The target was the DUF448 domain-containing protein from Mycoplasmopsis synoviae.

Target sequence: MKNEKNNITRKCIVTSLILPVEKLTRFSFNKTTKELKLDIDKNLKSRGAYFLKNKDNWEILKKRRLLNKTFKYNFTIDIYNDIEKALWGTYEQEKNK

Starting nanobody, numbered sequentially rather than by an antibody scheme: EVQLVESGGGVVQPGRSLRLSCAASGFTIGRKEMHWVRQAPGKGLEWIGNIYGEISPNYNPSLKSLVTISRDDSTNTLYLQMNSLRAEDTAIYYCARSNYLSLLGSNPQGLQSWGKGTLVTVSS

Backbone model:
């Protein structure tokens, strides 16, 4: 069932739900180059962290530093604050009701 | 139609400051990660820095003390402020748009839309 064309699924790092990748937000990290990116195109197949985007999940992700655990790297709180601005800043969709 | 038009280049004396502009059309400049890149005569491309949304700009560590990137959303314009200019700062300066958001790291990937560039010549 998971092998259908364009039906790639991943586990959300907050909820552990397995969802189609098009419903998830993806981060990628290259530990060799120390490059963390928000992957809006979802074209990369390298290691990534996937998360179901909503404010409740984000607060858990940030509080528990789940990107640090997932990528085994010490990202600072400033990085988490920047991600929050990217996901819910002035140029993005307002929060859900 | 996405367009990027750089301006503000010219001949300047060493030690002076210069501000370059990049007028964007066809998209909202704050919704994309925008970059400044330069190319000195006979050299490869050198990344200067980027800016996105409400995130503080990131800079090439070797240039960080000399440059400031800013944006004016009301005019949809990107700026590069350069201080204490030196002869080695002579280059064509480009603005460019990325499809990725770089949260950590200094080297962008996949710059898709580029302006035509503006020439800065630093000479006495």
């Amino acid at each position: 069932m998971k092998n259908e064309k364009n039906n790639i699924t991943r586990k959300c790092i907050v909820t552990s739900l397995i969802l189609p990748v098009e419903k998830l937000t993806r981060f990628s990290f290259n530990k060799t180059t120390k490059e963390l990116k928000l992957d809006i195109d979802k074209n990369l197949k390298s290691r990534g962290a996937y998360f179901l985007k909503n404010k409740d999940n984000w607060e858990i992700l940030k509080k528990r530093r789940l990107l640090n655990k997932t990528f085994k790297y010490n990202f600072t709180i400033d990085i988490y604050n920047d991600i929050e601005k990217a996901l819910w800043g002035t140029y993005e969709q307002e929060k859900n009701k | 139609e996405v367009q990027l038009v750089e301006s503000g280049g010219g001949v300047v004396q060493p030690g002076r400051s210069l501000r370059l502009s990049c007028a964007a059309s066809g998209f909202t400049i704050g919704r994309k990660e925008m970059h400044w890149v330069r190319q000195a005569p006979g050299k490869g491309l050198e990344w200067i820095g980027n800016i996105y949304g409400e995130i503080s700009p990131n800079y090439n560590p070797s240039l960080k003390s000399l440059v400031t990137i800013s944006r004016d959303d009301s005019t949809n314009t990107l700026y590069l402020q350069m201080n204490s200019l030196r002869a080695e700062d002579t280059a064509i300066y480009y603005c460019a748009r990325s499809n990725y958001l770089s949260l950590l790291g200094s080297n962008p990937q996949g710059l898709q839309s580029w302006g035509k560039g503006t020439l800065v010549t630093v000479s006495s």

All structures and effects on binding described here were computed, and none was tested experimentally.

## Round 1: position 101

The first replacement, L to V at position 101 in the nanobody's CDR3, was expected to enhance affinity. Both residues lay against target L38 and shared a backbone hydrogen bond with it. Valine's β-branched side chain favors an extended backbone, which may suit pairing with this target strand. Binder D73 also gained contact with target Y91, and binder L103 with target K37. This variant became the template, the best design so far and the basis for further replacements.

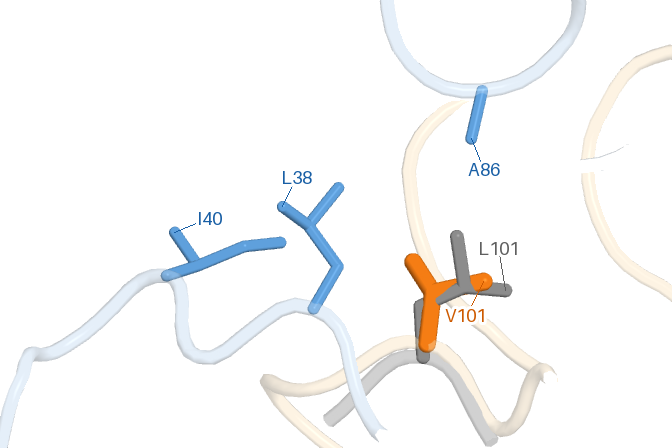
L to V at position 101, with the old side chain gray, the new one orange, and target L38, I40 and A86 blue. These views use one predicted model apiece and draw its polar contacts as dashes; the text goes by what most predictions agree on, which may be fewer bonds.

## Round 2: position 52

In CDR2, Y to G at position 52 was expected to hurt badly. Tyrosine had rested against target A86 and hydrogen-bonded to target E92, whereas glycine made no lasting contact. Binder R31, E54 and I55 also lost their respective interactions with target Y91, T90 and D82, suggesting that a flexible residue without a side chain unsettled the surrounding loops.

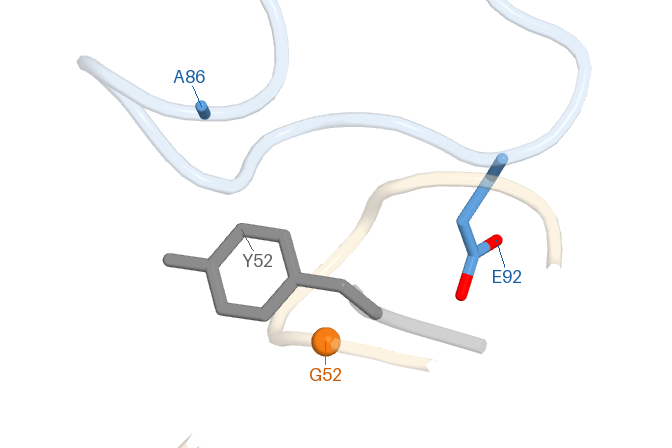
Y to G at position 52, with target A86 and E92.

## Round 3: position 52

Y to R at position 52 was expected to leave affinity about the same, so the template kept tyrosine. Arginine also gave up target A86 and E92, but the neighboring interactions survived, and binder L103 reached target D82. The contrast with glycine suggested that a large side chain here helps support the loop.

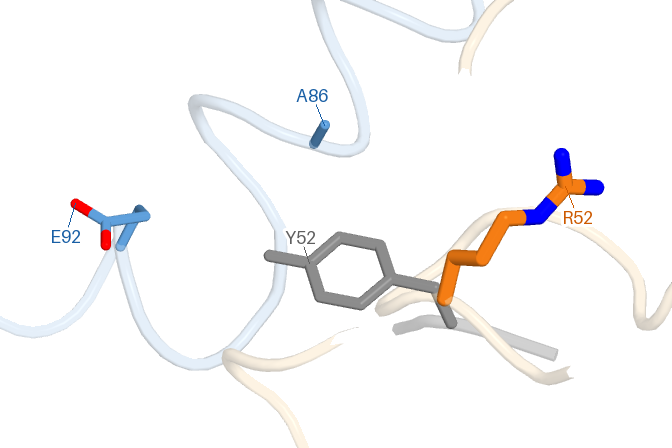
Y to R at position 52, with target A86 and E92.

## Round 4: position 99

Little change was expected from N to S at position 99 in CDR3. Serine, small and polar like asparagine, stayed against target D41 and added a backbone hydrogen bond to it. Binder R71 also formed a hydrogen bond with target Y91. These additions brought no clear predicted benefit, and asparagine stayed.

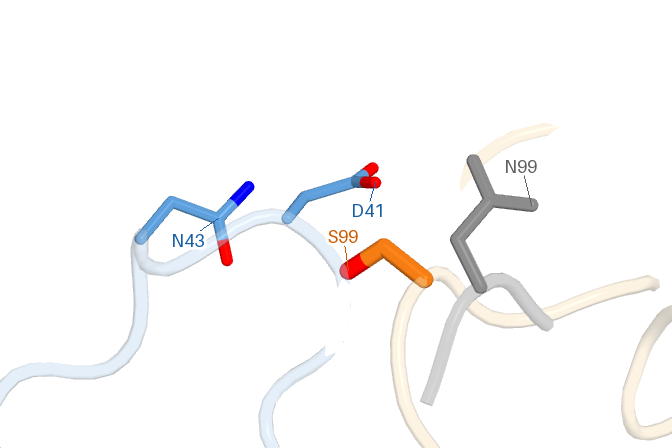
N to S at position 99, with target D41 and N43.

## Round 5: position 103

The replacement L to V at position 103 in CDR3 was expected to reduce affinity. Leucine had nestled among target F27, L36, K37, L38 and I83, a largely hydrophobic patch spanning strands and helix. Valine kept the backbone hydrogen bond to L36 and touched L36, I79 and I83, but lost F27, K37 and L38, probably because its shape gave it less reach. Binder I55 also parted from target D82, and binder D73 from target Y91.

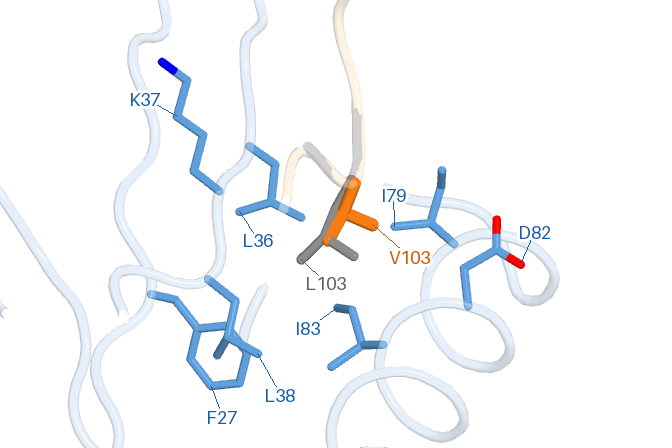
L to V at position 103, with target residues including F27, L36, L38 and I83.

## Round 6: position 28

In CDR1, T to Q at position 28 was expected neither to help nor to hurt, and was not kept. Threonine had only grazed target Y91, and glutamine found no stable partner, although binder R71 gained a hydrogen bond to target Y91. The position seemed too peripheral for this polar exchange to matter.

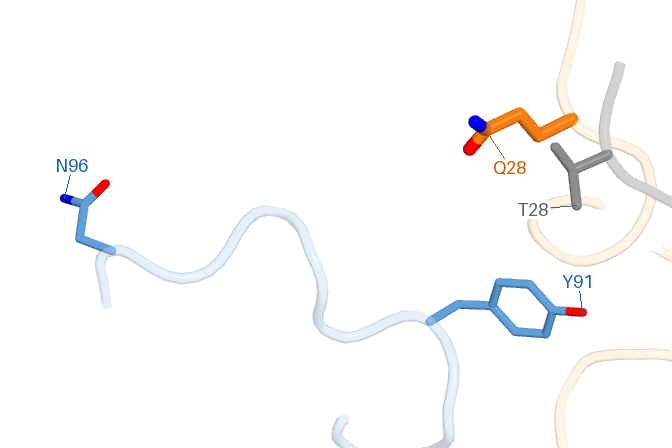
T to Q at position 28, with target Y91 and N96.

## Round 7: position 107

Affinity was expected to hold steady with N to Y at position 107 in CDR3. Either residue merely brushed target E35 and K37, so the aromatic ring apparently found little to bury itself against. Binder R71 gained a hydrogen bond to target Y91 and binder L103 met target D82, but the template was unchanged.

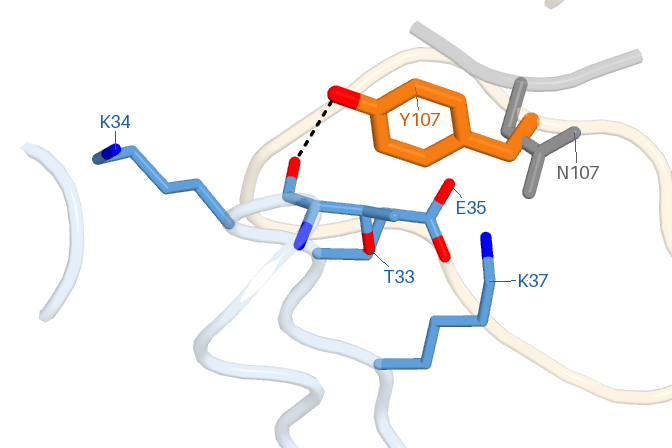
N to Y at position 107, with target T33, K34, E35 and K37.

## Round 8: position 99

N to V at position 99 was expected to hurt. Asparagine had sat against target D41, while valine only skimmed target D39, D41 and N43. Since serine had been tolerated, this polar patch probably prefers a polar neighbor. Binder L103 also lost target K37. A new salt bridge from binder K32 to target D41 did not compensate, nor did contacts from binder Y52 and V101 to target I40.

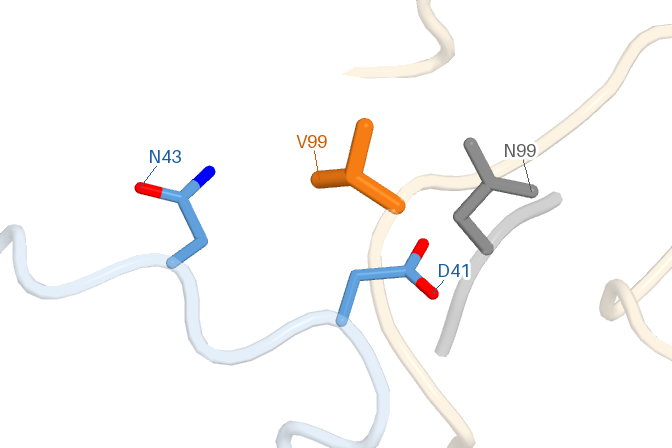
N to V at position 99, with target D41 and N43.

## Round 9: position 31

A charge reversal in CDR1, R to D at position 31, was expected to reduce affinity. The long arginine had leaned on target Y91, whereas aspartate only grazed target I40. Binder K32 gained a salt bridge to target D41, but binder Y52, E54 and I55 lost their respective interactions with target A86, T90 and D82. Part of the cost may therefore have come from disturbing CDR2.

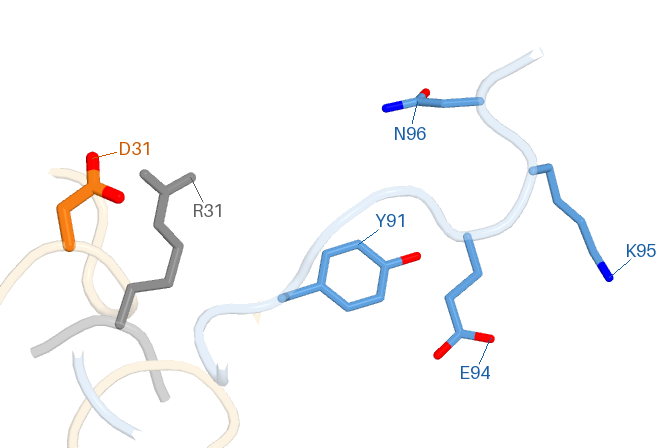
R to D at position 31, with target Y91, E94, K95 and N96.

## Round 10: position 58

In CDR2, N to K at position 58 was expected to help. Asparagine had no persistent partner, while lysine formed a salt bridge with D82 on the target helix. Its length and positive charge likely let it engage a carboxylate that asparagine could not. Binder L103 also gained contact with target D82, and binder D73 left target Y91. This design, carrying V101 and K58, became the template.

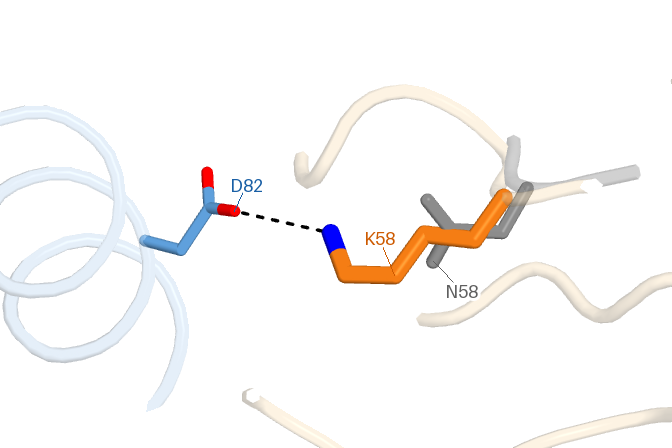
N to K at position 58, with target D82.

## Round 11: position 52

Tried again on the new template, Y to R at position 52 was expected to reduce affinity. It traded contact with target A86 for a salt bridge to target E92. Binder S56 gained hydrogen bonds to target D82, binder E54 replaced I55 against target K85, and binder N99 lost a hydrogen bond to target D41. These mixed changes did not clearly explain why a previously neutral replacement now fared worse.

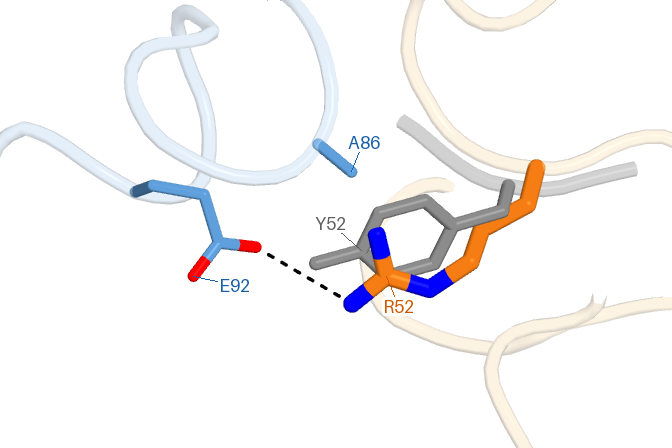
Y to R at position 52, with target A86 and E92.

## Round 12: position 101

V to W at position 101 was expected to reduce affinity sharply. Tryptophan preserved the backbone bond and side-chain contact with target L38, and extended to target I40 and A86. However, binder N99 lost its hydrogen bond to target D41, and binder L103 lost target K37 and D82. The bulky ring may have kept the rest of CDR3 from seating well.

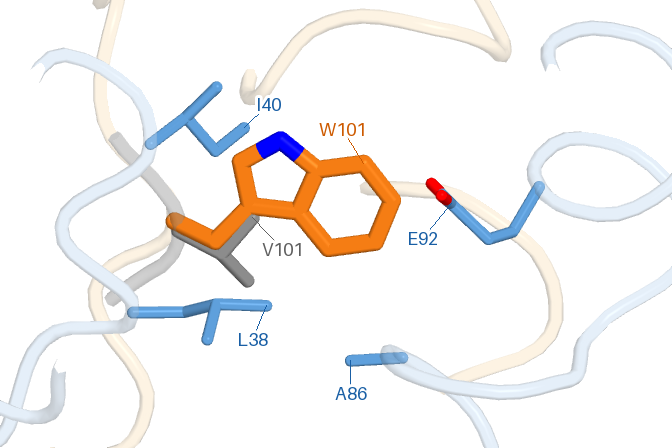
V to W at position 101, with target L38, I40, A86 and E92.

## Round 13: position 101

No real difference in affinity was expected from V to I at position 101, and valine stayed. Isoleucine maintained the interactions with target L38 and added target I40 and A86 without losses elsewhere. Because both residues are β-branched, that shared shape seemed more important than extra contact.

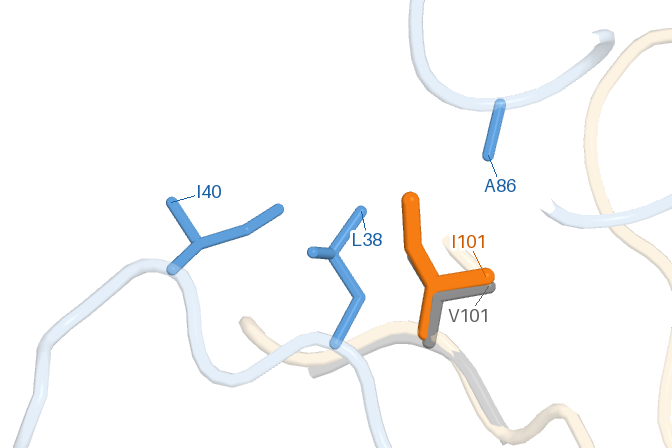
V to I at position 101, with target L38, I40 and A86.

## Round 14: position 101

The replacement V to Y at position 101 was expected to hurt a great deal. Tyrosine retained the backbone bond and packing with target L38 and also reached target I40, so the contacts alone did not explain the result. Together with tryptophan, it suggested that aromatic rings fit poorly here.

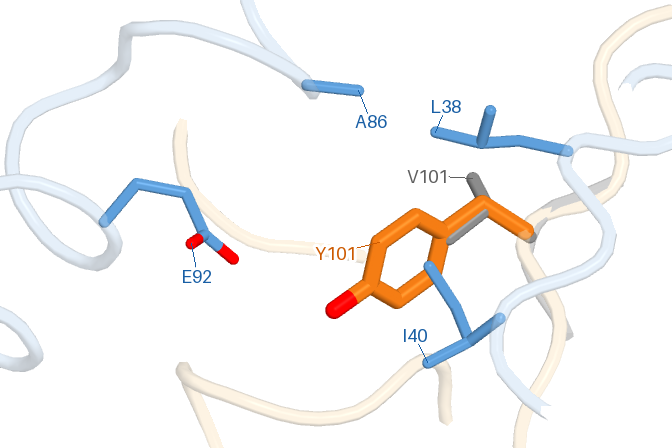
V to Y at position 101, with target L38, I40, A86 and E92.

## Round 15: position 55

In CDR2, I to N at position 55 was expected to reduce affinity. Isoleucine had lain along D82 and K85 of the target helix, which asparagine scarcely reached. Even charged residues offer hydrocarbon surface below their tips, and isoleucine probably covered it better.

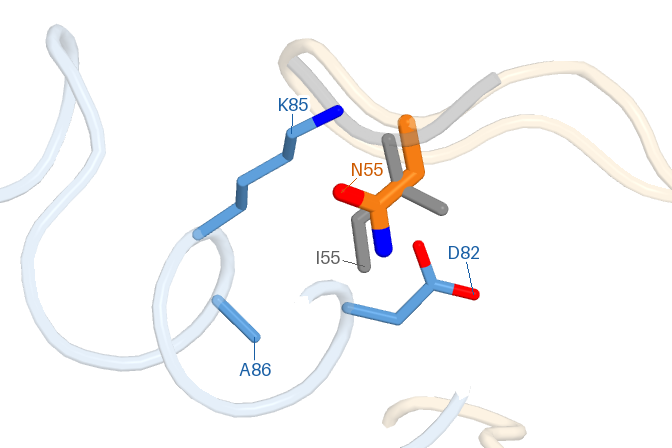
I to N at position 55, with target D82, K85 and A86.

## Round 16: position 103

L to I at position 103 was expected to hurt. Isoleucine held the backbone bond to target L36 and still touched target L36, D82 and I83, but like valine it lost target F27, K37 and L38. As leucine and isoleucine are the same size, the likely cause was branching closer to the backbone.

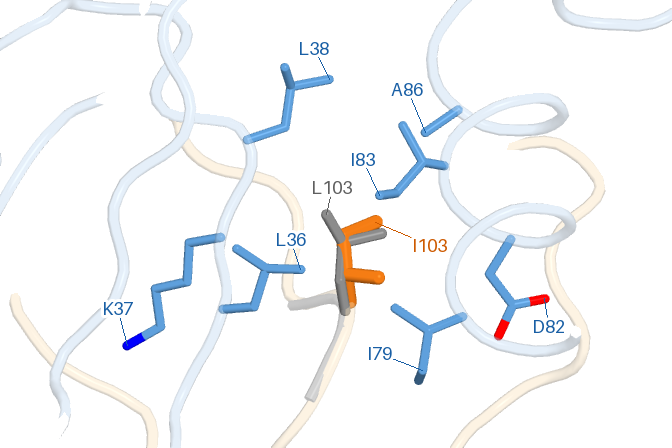
L to I at position 103, with target residues including L36, L38, D82 and I83.

## The resulting design

The best design came from round 10 and combined L to V at position 101 with N to K at position 58. Together these replacements were expected to enhance affinity greatly over the start, although the interface was modeled with only moderate confidence.

Final sequence: EVQLVESGGGVVQPGRSLRLSCAASGFTIGRKEMHWVRQAPGKGLEWIGNIYGEISPKYNPSLKSLVTISRDDSTNTLYLQMNSLRAEDTAIYYCARSNYVSLLGSNPQGLQSWGKGTLVTVSS

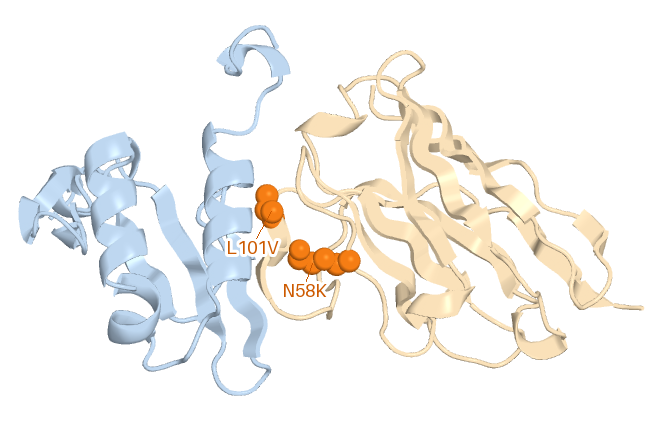
The final complex, with the target pale blue, the binder pale orange and side chains that differ from the start as orange spheres.

The predictions favored a CDR3 that paired its backbone with the target strand, binder position 101 with target L38 and positions 103 and 104 with target L36. Position 101 did best with valine or isoleucine, whereas at 103 only leucine, of the residues tried, reached target F27 and L38. Binder L104, never varied, covered target L36, Y73, F75 and I79, and binder Y100, also unvaried, lay against target K37 and L44. A small polar residue suited position 99 beside target D41.

Against the target helix, the models favored a CDR2 with tyrosine at 52 on target A86, isoleucine at 55 along target D82 and K85, and lysine at 58 pairing with target D82. They disfavored aromatics at 101 and glycine at 52 most strongly, followed by β-branched residues at 103, valine at 99, asparagine at 55, aspartate at 31, and arginine at 52 once binder K58 was present.